# Pairing with a strand: a binder for a leucine-responsive regulator from *Cohnella*

The target was the leucine-responsive regulatory protein of *Cohnella*, a member of the Lrp/AsnC family of transcriptional regulators; the chain used may be only one domain of it.

Target sequence: MVNQAIDDIDLRILNALLNNALLSNKEIGETVHLTGQAVGARVRKLQDLGVIEGYTLRWNPELIGLHVHAFLIVFMNANHTHQAFLEFVRSTEAVTEVHRVGGEGCYWLRVRISTVAALNKLLEDVLKFGNYKLSISIEKVK

The site posed a mixed chemical problem. One part was a strand, Asn131 to Ile136, whose backbone could hydrogen bond with a strand from a partner. Beside it lay a helix with greasy residues (Val116, Leu119, Leu123, Leu127) among polar and charged ones (Asn120, Glu124, Lys128). Lys133 added positive charge and Glu104 negative charge. A binder therefore had to satisfy backbone groups, cover greasy surface and match charge, all within a small area.

The starting binder was a 92-residue miniprotein that laid its last strand, strand 8, along the target's strand.

Starting binder: DRLSADDASAAGVTEVERSIEDGKTYYKVTFRDGSELEFSEDDDNFEKGQEQSVKANGKDLTVYPYKTKDSYVIQFYDKNTKQLLEEFGFRR

Folding the sequences together gives this model.
Amino acid sequence: MVNQAIDDIDLRILNALLNNALLSNKEIGETVHLTGQAVGARVRKLQDLGVIEGYTLRWNPELIGLHVHAFLIVFMNANHTHQAFLEFVRSTEAVTEVHRVGGEGCYWLRVRISTVAALNKLLEDVLKFGNYKLSISIEKVK
Amino acid sequence: DRLSADDASAAGVTEVERSIEDGKTYYKVTFRDGSELEFSEDDDNFEKGQEQSVKANGKDLTVYPYKTKDSYVIQFYDKNTKQLLEEFGFRR
Repeated sequence: MVNQAIDDIDLRILNALLNNALLSNKEIGETVHLTGQAVGARVRKLQDLGVIEGYTLRWNPELIGLHVHAFLIVFMNANHTHQAFLEFVRSTEAVTEVHRVGGEGCYWLRVRISTVAALNKLLEDVLKFGNYKLSISIEKVK
Repeated sequence: DRLSADDASAAGVTEVERSIEDGKTYYKVTFRDGSELEFSEDDDNFEKGQEQSVKANGKDLTVYPYKTKDSYVIQFYDKNTKQLLEEFGFRR
């Protein structure tokens, strides 16, 4: 369904912020031919609608010692509760992203951790919940 | 042909299947090119942790099966760079 509350100018503002969230409303306005005040109103609208969920930054984990980037698919054992697993992953700092997935497996995890030895300890804990498939991130392409 | 994340794995492994035949547990590895590799839990490879060299999807791999107290593990390394590419862990 097309949301009539969001127009092409809103999308151009969103794209500008996706490329550089530090742009001022005035700077964006120069590119979309609006006043800074008009841009600000549209940005607030995008936030109120939940299109803009918040702001963060891109970072390079390898430069701060997180040399292992891996993806983990966990095949939950039928005898274990999903609640216990979710408590485990939510409390595990090395697990930076978790999805309950359709298709193969039950959960998909992104892991960022310092060493293979630390990864092995994490895998021992994961094994308590089920079998797993680990894939090392070889290269970030995009 | 579109590749999924699993289909685009660096080792080219599409499936690892655990089965039981005649009271023994077997692990069958299937690669994208259709080639297969099979281990039993009684093989010296798991017990001693001996590596195997495999060529699959045009890539030279080292396949390292081993066991721990609680698990059977199958690791796949790039043979030339010695980098770990994929790992499968199964509860014992």

Every structure and every verdict on binding below came out of a computer prediction; none was measured in the laboratory. Each mutant carried several replacements and was compared with the reference, the best design up to that point.

## Strand 8 beside the target's strand

The first mutant combined D70L, E86H and G89Y. Its predicted grip on the target was far looser than the reference's, so the reference stayed. In the reference, the binder's Glu86 hydrogen bonded to the target's Ser135, Gly89 paired backbone to backbone with Tyr132, and Asp70 lightly touched Leu127. The mutant gave no interface that could be trusted. A bulky tyrosine where glycine had sat close to Tyr132 was a likely cause, though the three replacements were not separated.

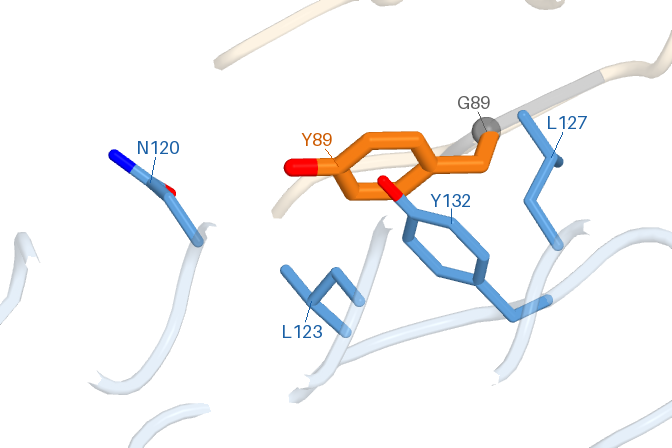
G89Y laid onto the reference's pose, with the old residue in gray, the new side chain in orange and the target's Asn120, Leu123, Leu127 and Tyr132 in blue. Throughout, dashed lines are the polar contacts of just the one model drawn; some don't hold up in repeat predictions, and the text doesn't count them.

Next came L84A, E87V and G89R. Under these replacements the predicted affinity moved sharply downward, and the reference was kept. Leu84 had packed against the target's Ile136. Glu87 had hydrogen bonded to Tyr132, packed against Tyr132 and Leu134, and paired with Leu134 through its backbone. None of this could be placed reliably in the mutant. Arginine's bulk at position 89 may have been to blame, but the smaller residue at 84 and the lost charge at 87 changed at the same time.

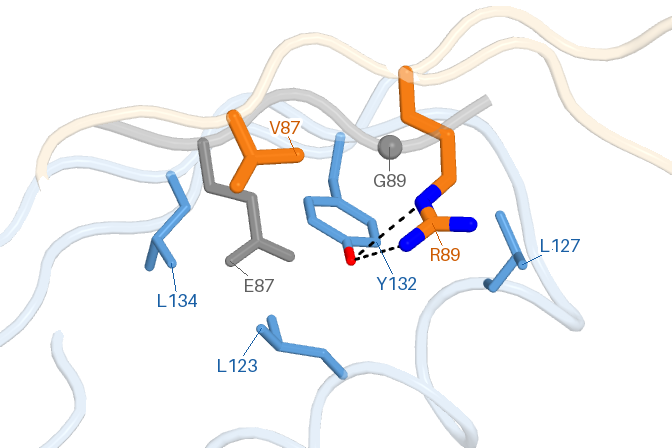
E87V and G89R near the target's Leu123, Leu127, Tyr132 and Leu134.

The third mutant carried S71T, F88L and R91W. It was predicted to bind much more weakly than the reference, which remained in place. Arg91, near the end of strand 8, had packed on Leu127 and Gly130, while its side chain hydrogen bonded to the backbone of Lys128 and its own backbone to Asn131. Phe88 had covered Lys133, and Ser71 had rested on Leu127. No dependable pose survived. Tryptophan lacks arginine's positive charge, which may have mattered, but the blame cannot be divided.

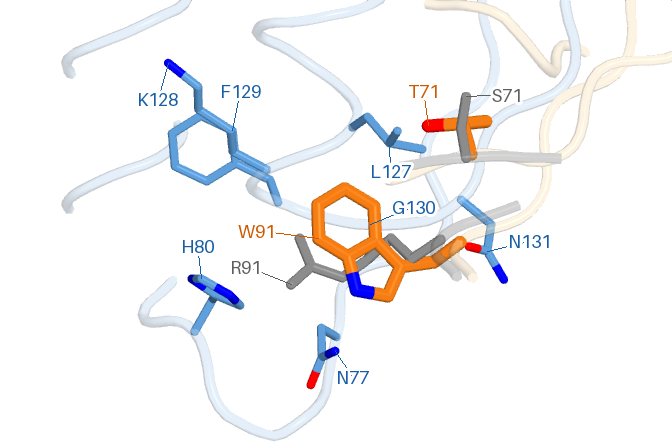
R91W and S71T laid onto the reference's pose, near the target's Asn77, His80, Leu127, Lys128, Phe129, Gly130 and Asn131.

V13I, E87D and G89V followed. Introducing them was predicted to lower binding greatly, and the reference did not change. Val13, in a loop, had made only slight contact with Lys133, whereas positions 87 and 89 both sat in the strand pairing. Aspartate keeps glutamate's charge on a shorter side chain, and valine puts bulk where glycine had none. Either could have hurt; the model offered no credible complex from which to choose.

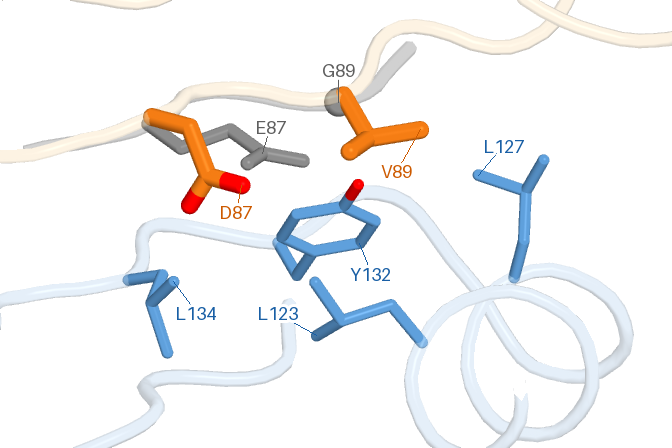
E87D and G89V laid onto the reference's pose, near the target's Leu123, Leu127, Tyr132 and Leu134.

## The 83–86 segment and the nearby loops

This mutant joined V13A, L84T and L85V. Its predicted grip was no tighter or looser than before, so the reference was retained. Threonine at 84 kept only a faint contact with Ile136, less than leucine had made. Valine at 85 preserved the backbone pairing with Ile136 and newly packed on Ile138. Elsewhere, Gln83 lost its packing on Ile138 and Glu86 its hydrogen bond to Ser135. Gains and losses may simply have balanced.

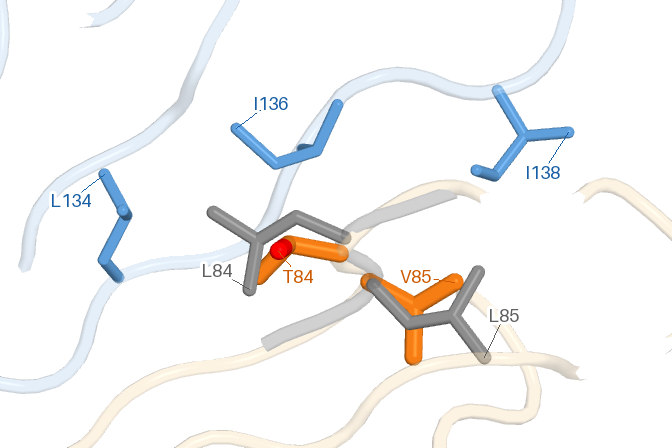
L85V and L84T near the target's Leu134, Ile136 and Ile138.

D70E, F88I and G89Q were then combined. With them, the predicted affinity moved far downward, and the reference stood. Phe88 had lain against the target's Lys133, and Gly89 had paired with Tyr132. The mutant yielded no believable interface. Isoleucine is greasy but lacks phenylalanine's aromatic ring, and glutamine adds a side chain at 89; both are plausible causes, and neither was isolated.

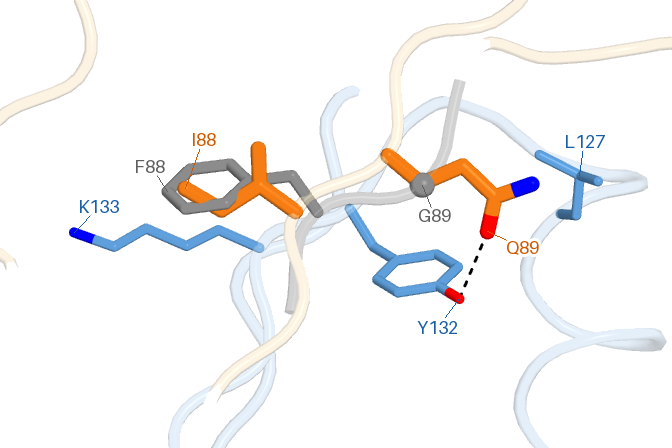
G89Q and F88I near the target's Leu127, Tyr132 and Lys133.

S71Q, E86M and E87P made up the next mutant. It was predicted to bind far more weakly than the reference, which was kept. Glu87 had used both its side chain and its backbone, the latter pairing with Leu134. Proline has no backbone N–H and generally sits poorly in a strand, so it probably disturbed this pairing. Methionine at 86 also removed a charge beside Ser135, and no reliable pose remained to show how much each replacement cost.

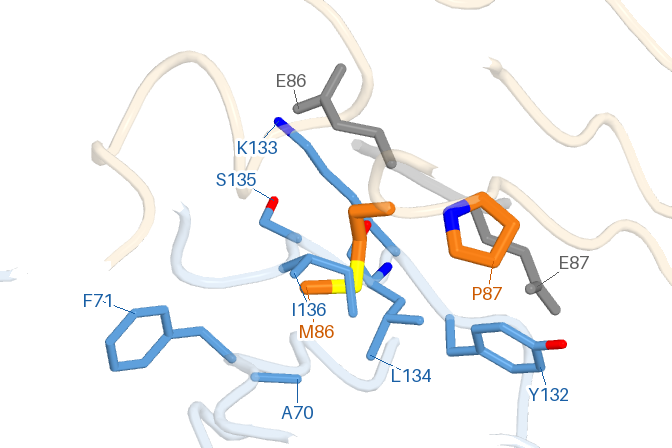
E87P and E86M laid onto the reference's pose, near the target's Ala70, Phe71, Tyr132, Lys133, Leu134, Ser135 and Ile136.

The following mutant held D6I, V13W and E86I. Introducing them was predicted to leave binding intact, with no change of reference. Asp6, in a loop, had sat near the target's Glu104, an unfavorable meeting of like charges; isoleucine there grazed Lys133 and Ser135 instead. Tryptophan at 13 found no lasting contact. Isoleucine at 86 gave up the hydrogen bond to Ser135 for a slight touch on Leu134. Relief from the repulsion may have offset that loss.

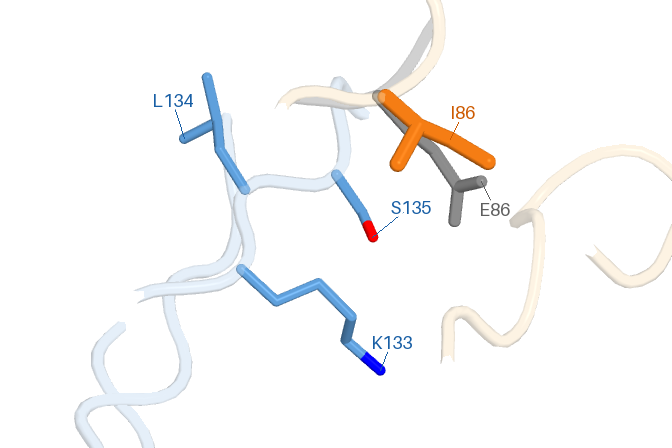
E86I near the target's Lys133, Leu134 and Ser135.

## Positions 87 to 89, and residues away from the target

D42S, E87A and G89R were tried together. The mutant's predicted grip was much looser than before, and the reference held. Asp42 had no steady contact with the target, so the interface changes lay at 87 and 89. Alanine removed the side chain that had reached Tyr132, while arginine again brought bulk and charge to the glycine position. The complex could not be modelled with confidence, which leaves their shares unknown.

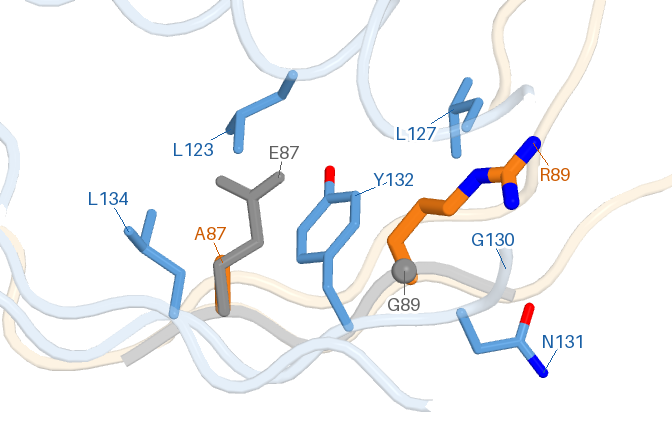
E87A and G89R near the target's Leu123, Leu127, Gly130, Asn131, Tyr132 and Leu134.

Another mutant paired S71D and F88Y with G89R. The predicted affinity fell steeply, and the reference was unchanged. Tyrosine keeps the aromatic ring of Phe88 and adds only a hydroxyl, so it was a mild replacement opposite Lys133. Arginine at 89 was the larger change and the likelier problem, although aspartate also put a charge where Ser71 had packed on greasy Leu127.

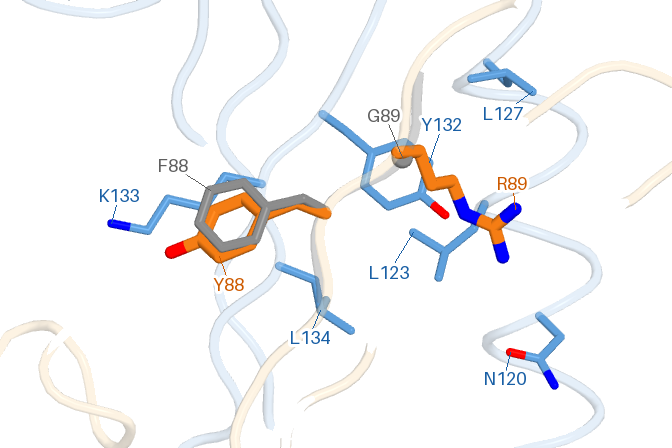
G89R and F88Y laid onto the reference's pose, near the target's Asn120, Leu123, Leu127, Tyr132, Lys133 and Leu134.

R32K, F46M and E51D lay in two loops and the binder's helix. This mutant was predicted to bind more strongly than the reference, and it became the new reference. None of the three residues steadily touched the target before or after. The replacements were conservative: two kept their charge and one stayed greasy. The contacts at these positions do not explain the gain.

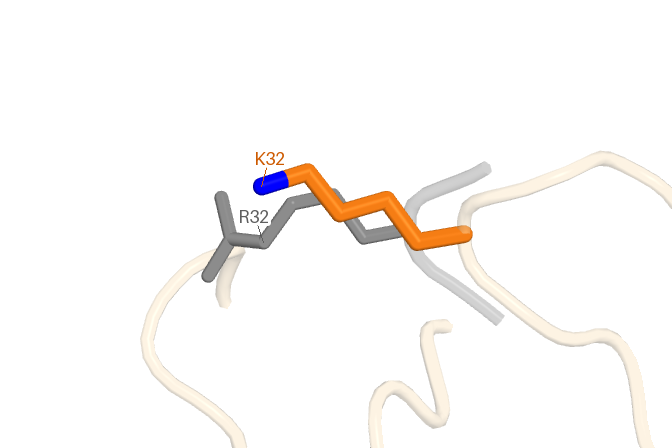
R32K, at a position with no target residue close enough to draw.

## Strand 8 and its neighbor, strand 7

S71N, L84Y and F90W were built on the new reference. Introducing them was predicted to lower binding severely, so they were not carried forward. Ser71 had packed on Leu127, Leu84 on Ile136 and Phe90 on Asn131. Tyrosine and tryptophan are both larger than the residues they replaced, and crowding is a reasonable suspicion, but no trustworthy pose showed where it might occur.

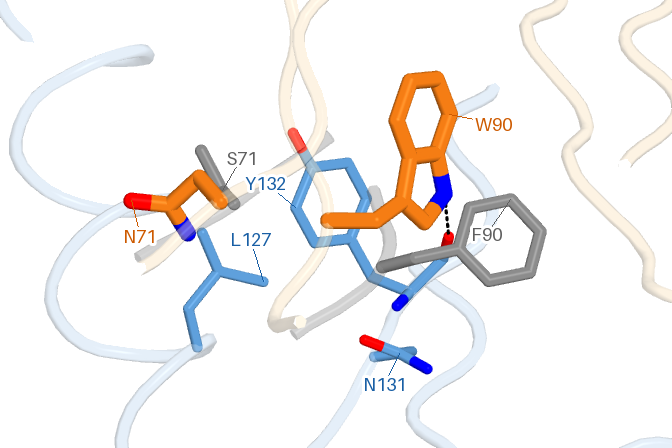
F90W and S71N near the target's Leu127, Asn131 and Tyr132.

E86R, E87R and F90G came next. The predicted grip was far looser than before, and the reference remained. In this reference, Glu86 formed a salt bridge with the target's Lys133. Arginine there would set positive charge against positive charge, a probable source of trouble. The second arginine, and the loss of the Phe90 ring from Asn131, may have added to it.

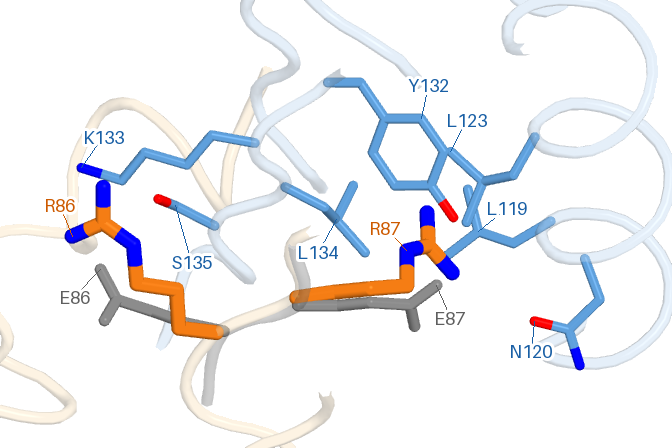
E87R and E86R laid onto the reference's pose, near the target's Leu119, Asn120, Leu123, Tyr132, Lys133, Leu134 and Ser135.

Y27L, E86S and E87L formed another mutant. Its predicted affinity moved downward, plainly though not drastically, and the reference was kept. Position 27 did not touch the target. Leucine at 87 kept the backbone pairing and packing with Leu134 but lost the contacts with Tyr132. Ser4 gained hydrogen bonds to Glu104 and, through its backbone, to Lys133; Leu84 gained packing on Val116, and Gln83 lost Ile138. Serine's loss of the salt bridge to Lys133 may have outweighed the gains.

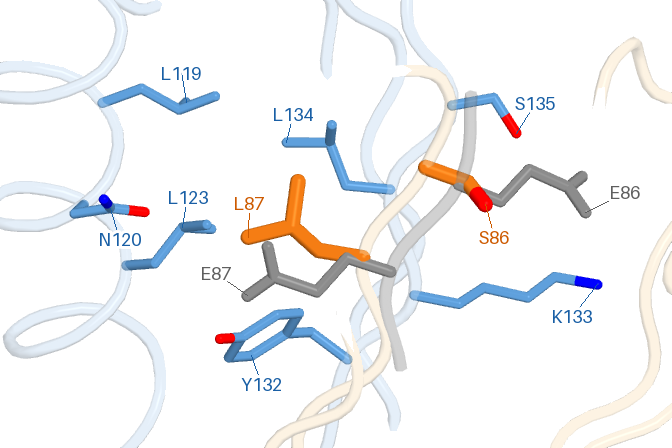
E87L and E86S near the target's Leu119, Asn120, Leu123, Tyr132, Lys133, Leu134 and Ser135.

S71M, G89L and R91S were then introduced. The mutant was predicted to bind much more weakly than the reference, which stayed. Arg91 had by now hydrogen bonded to the target's His80 as well as to the backbone of Lys128, and it packed on Leu127. Serine is short and uncharged, so it could hardly replace all of that. Leucine at 89 added bulk beside Tyr132, and again no firm pose emerged.

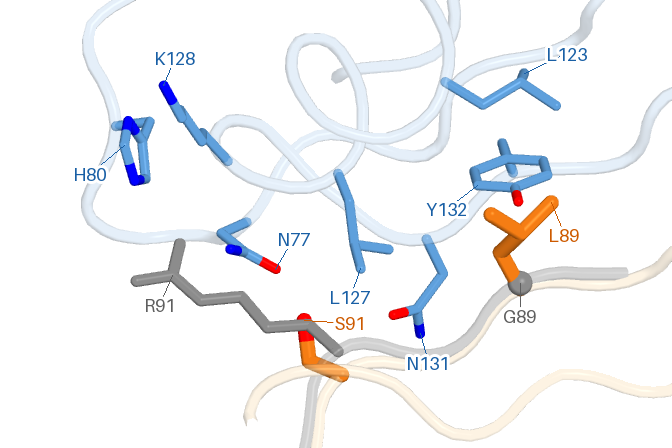
R91S and G89L laid onto the reference's pose, near the target's Asn77, His80, Leu123, Leu127, Lys128, Asn131 and Tyr132.

V73F, L84Y and G89A were combined next. Introducing them was predicted to lower binding heavily, and the reference was retained. Val73 had only brushed Tyr132, Leu84 had packed on Ile136, and Gly89 had paired with Tyr132. Alanine adds just a methyl group, so the two new aromatic rings may have contributed as much as position 89 did. The prediction cannot tell them apart.

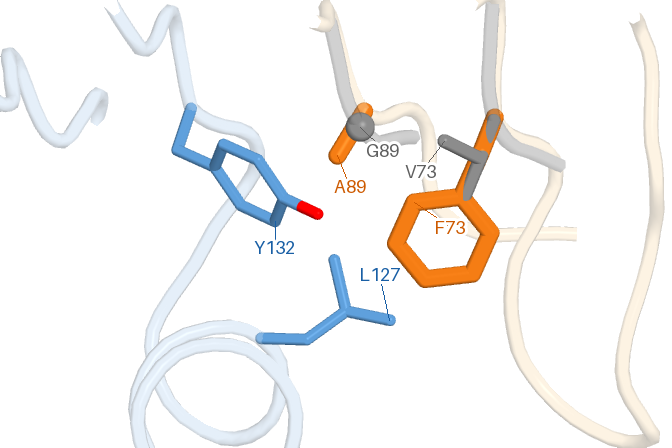
G89A and V73F laid onto the reference's pose, near the target's Leu127 and Tyr132.

## The 69–71 turn, position 87 and the outer strands

K69D, S71G and E87V were assembled in one mutant. Its predicted grip was tighter than before, and it became the reference. Valine at 87 gave up the hydrogen bond to Tyr132 but packed on Leu123, Tyr132 and Leu134 and kept its backbone pairing. Asp70 now packed on Leu127, Gln75 hydrogen bonded to Asn120, and Leu84 reached Val116. Packing by Gln83 and Leu85 on Ile138, and by Phe90 on Asn131, was lost. A greasy side chain probably suited the leucines near position 87, though K69D and S71G may share the credit.

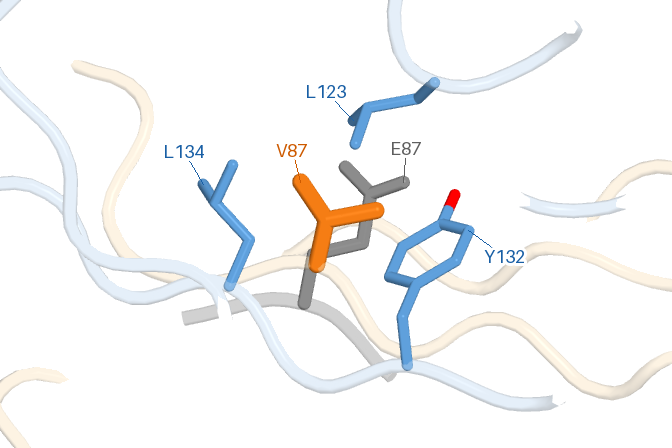
E87V near the target's Leu123, Tyr132 and Leu134.

A10V, D70Q and G89Y were added to that design. The predicted affinity dropped far below the reference's, and the mutant was set aside. Ala10 had slightly touched Ile138, and Asp70 had packed on Leu127 and Lys128. Glutamine loses aspartate's negative charge near Lys128, while tyrosine once more crowds the glycine position. Either is a possible cause, and no secure interface was left to examine.

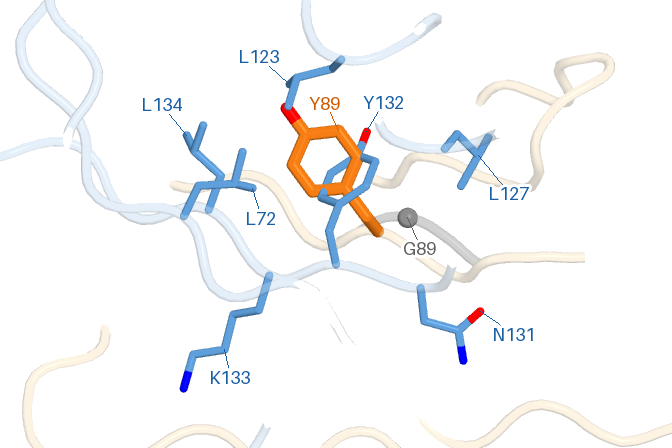
G89Y laid onto the reference's pose, near the target's Leu72, Leu123, Leu127, Asn131, Tyr132, Lys133 and Leu134.

Y27L, K55T and Y64R sat on strands 3, 5 and 6. This mutant was predicted to bind more strongly than the reference and took its place. None of the three positions steadily touched the target, before or after, so the contacts give no reason for the gain.

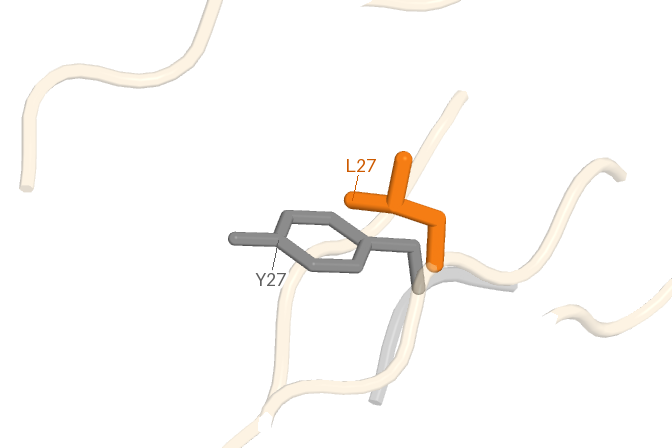
Y27L, at a position with no target residue close enough to draw.

That last mutant was the best design overall, predicted to bind far better than the starting binder.

Final binder: DRLSADDASAAGVTEVERSIEDGKTYLKVTFKDGSELEFSEDDDNMEKGQDQSVTANGKDLTVRPYKTDDGYVIQFYDKNTKQLLEVFGFRR

Its modelled interface was confident. Strand 8 paired with the target through Leu85, Val87 and Gly89, and Arg91 held the far end. Strand 1, never altered, contributed Asp1, Leu3 and Ser4.

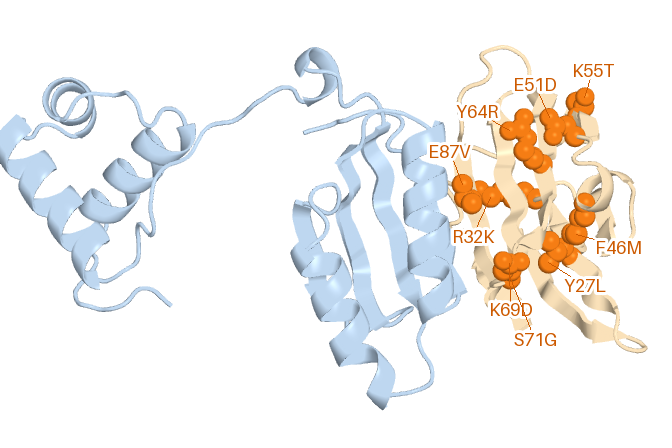
The whole final complex, with the target in pale blue, the binder in pale orange and the side chains that differ from the start as orange spheres.

## What this target wants from a binder

The predictions favor a strand that pairs with the target's Tyr132, Leu134 and Ile136 through the backbone of binder positions 85, 87 and 89. Position 89 should stay glycine: every replacement there, from alanine to arginine, coincided with a severe predicted loss, though never alone.

At 87, valine suits the greasy surface of Leu123 and Leu134, provided its surroundings are right; it also appeared in a failed mutant alongside G89R. Proline, alanine, aspartate and arginine all appeared in much weaker mutants, and leucine in a moderately weaker one. At 84, leucine is the safest choice. Threonine was tolerated, while tyrosine twice accompanied failure.

Phenylalanine at 88, over Lys133, and arginine at 91, reaching the backbone of Lys128, are worth keeping, since no mutant that changed either held its predicted binding. Position 86 is less settled: isoleucine was tolerated in one mutant, but arginine facing Lys133 is best avoided. At 71, glycine appeared in an improved mutant and larger residues only in failures, always in company.

Finally, two of the three predicted gains came from residues that never touched the target. Positions outside the interface deserve attention too, even when the contacts cannot say why.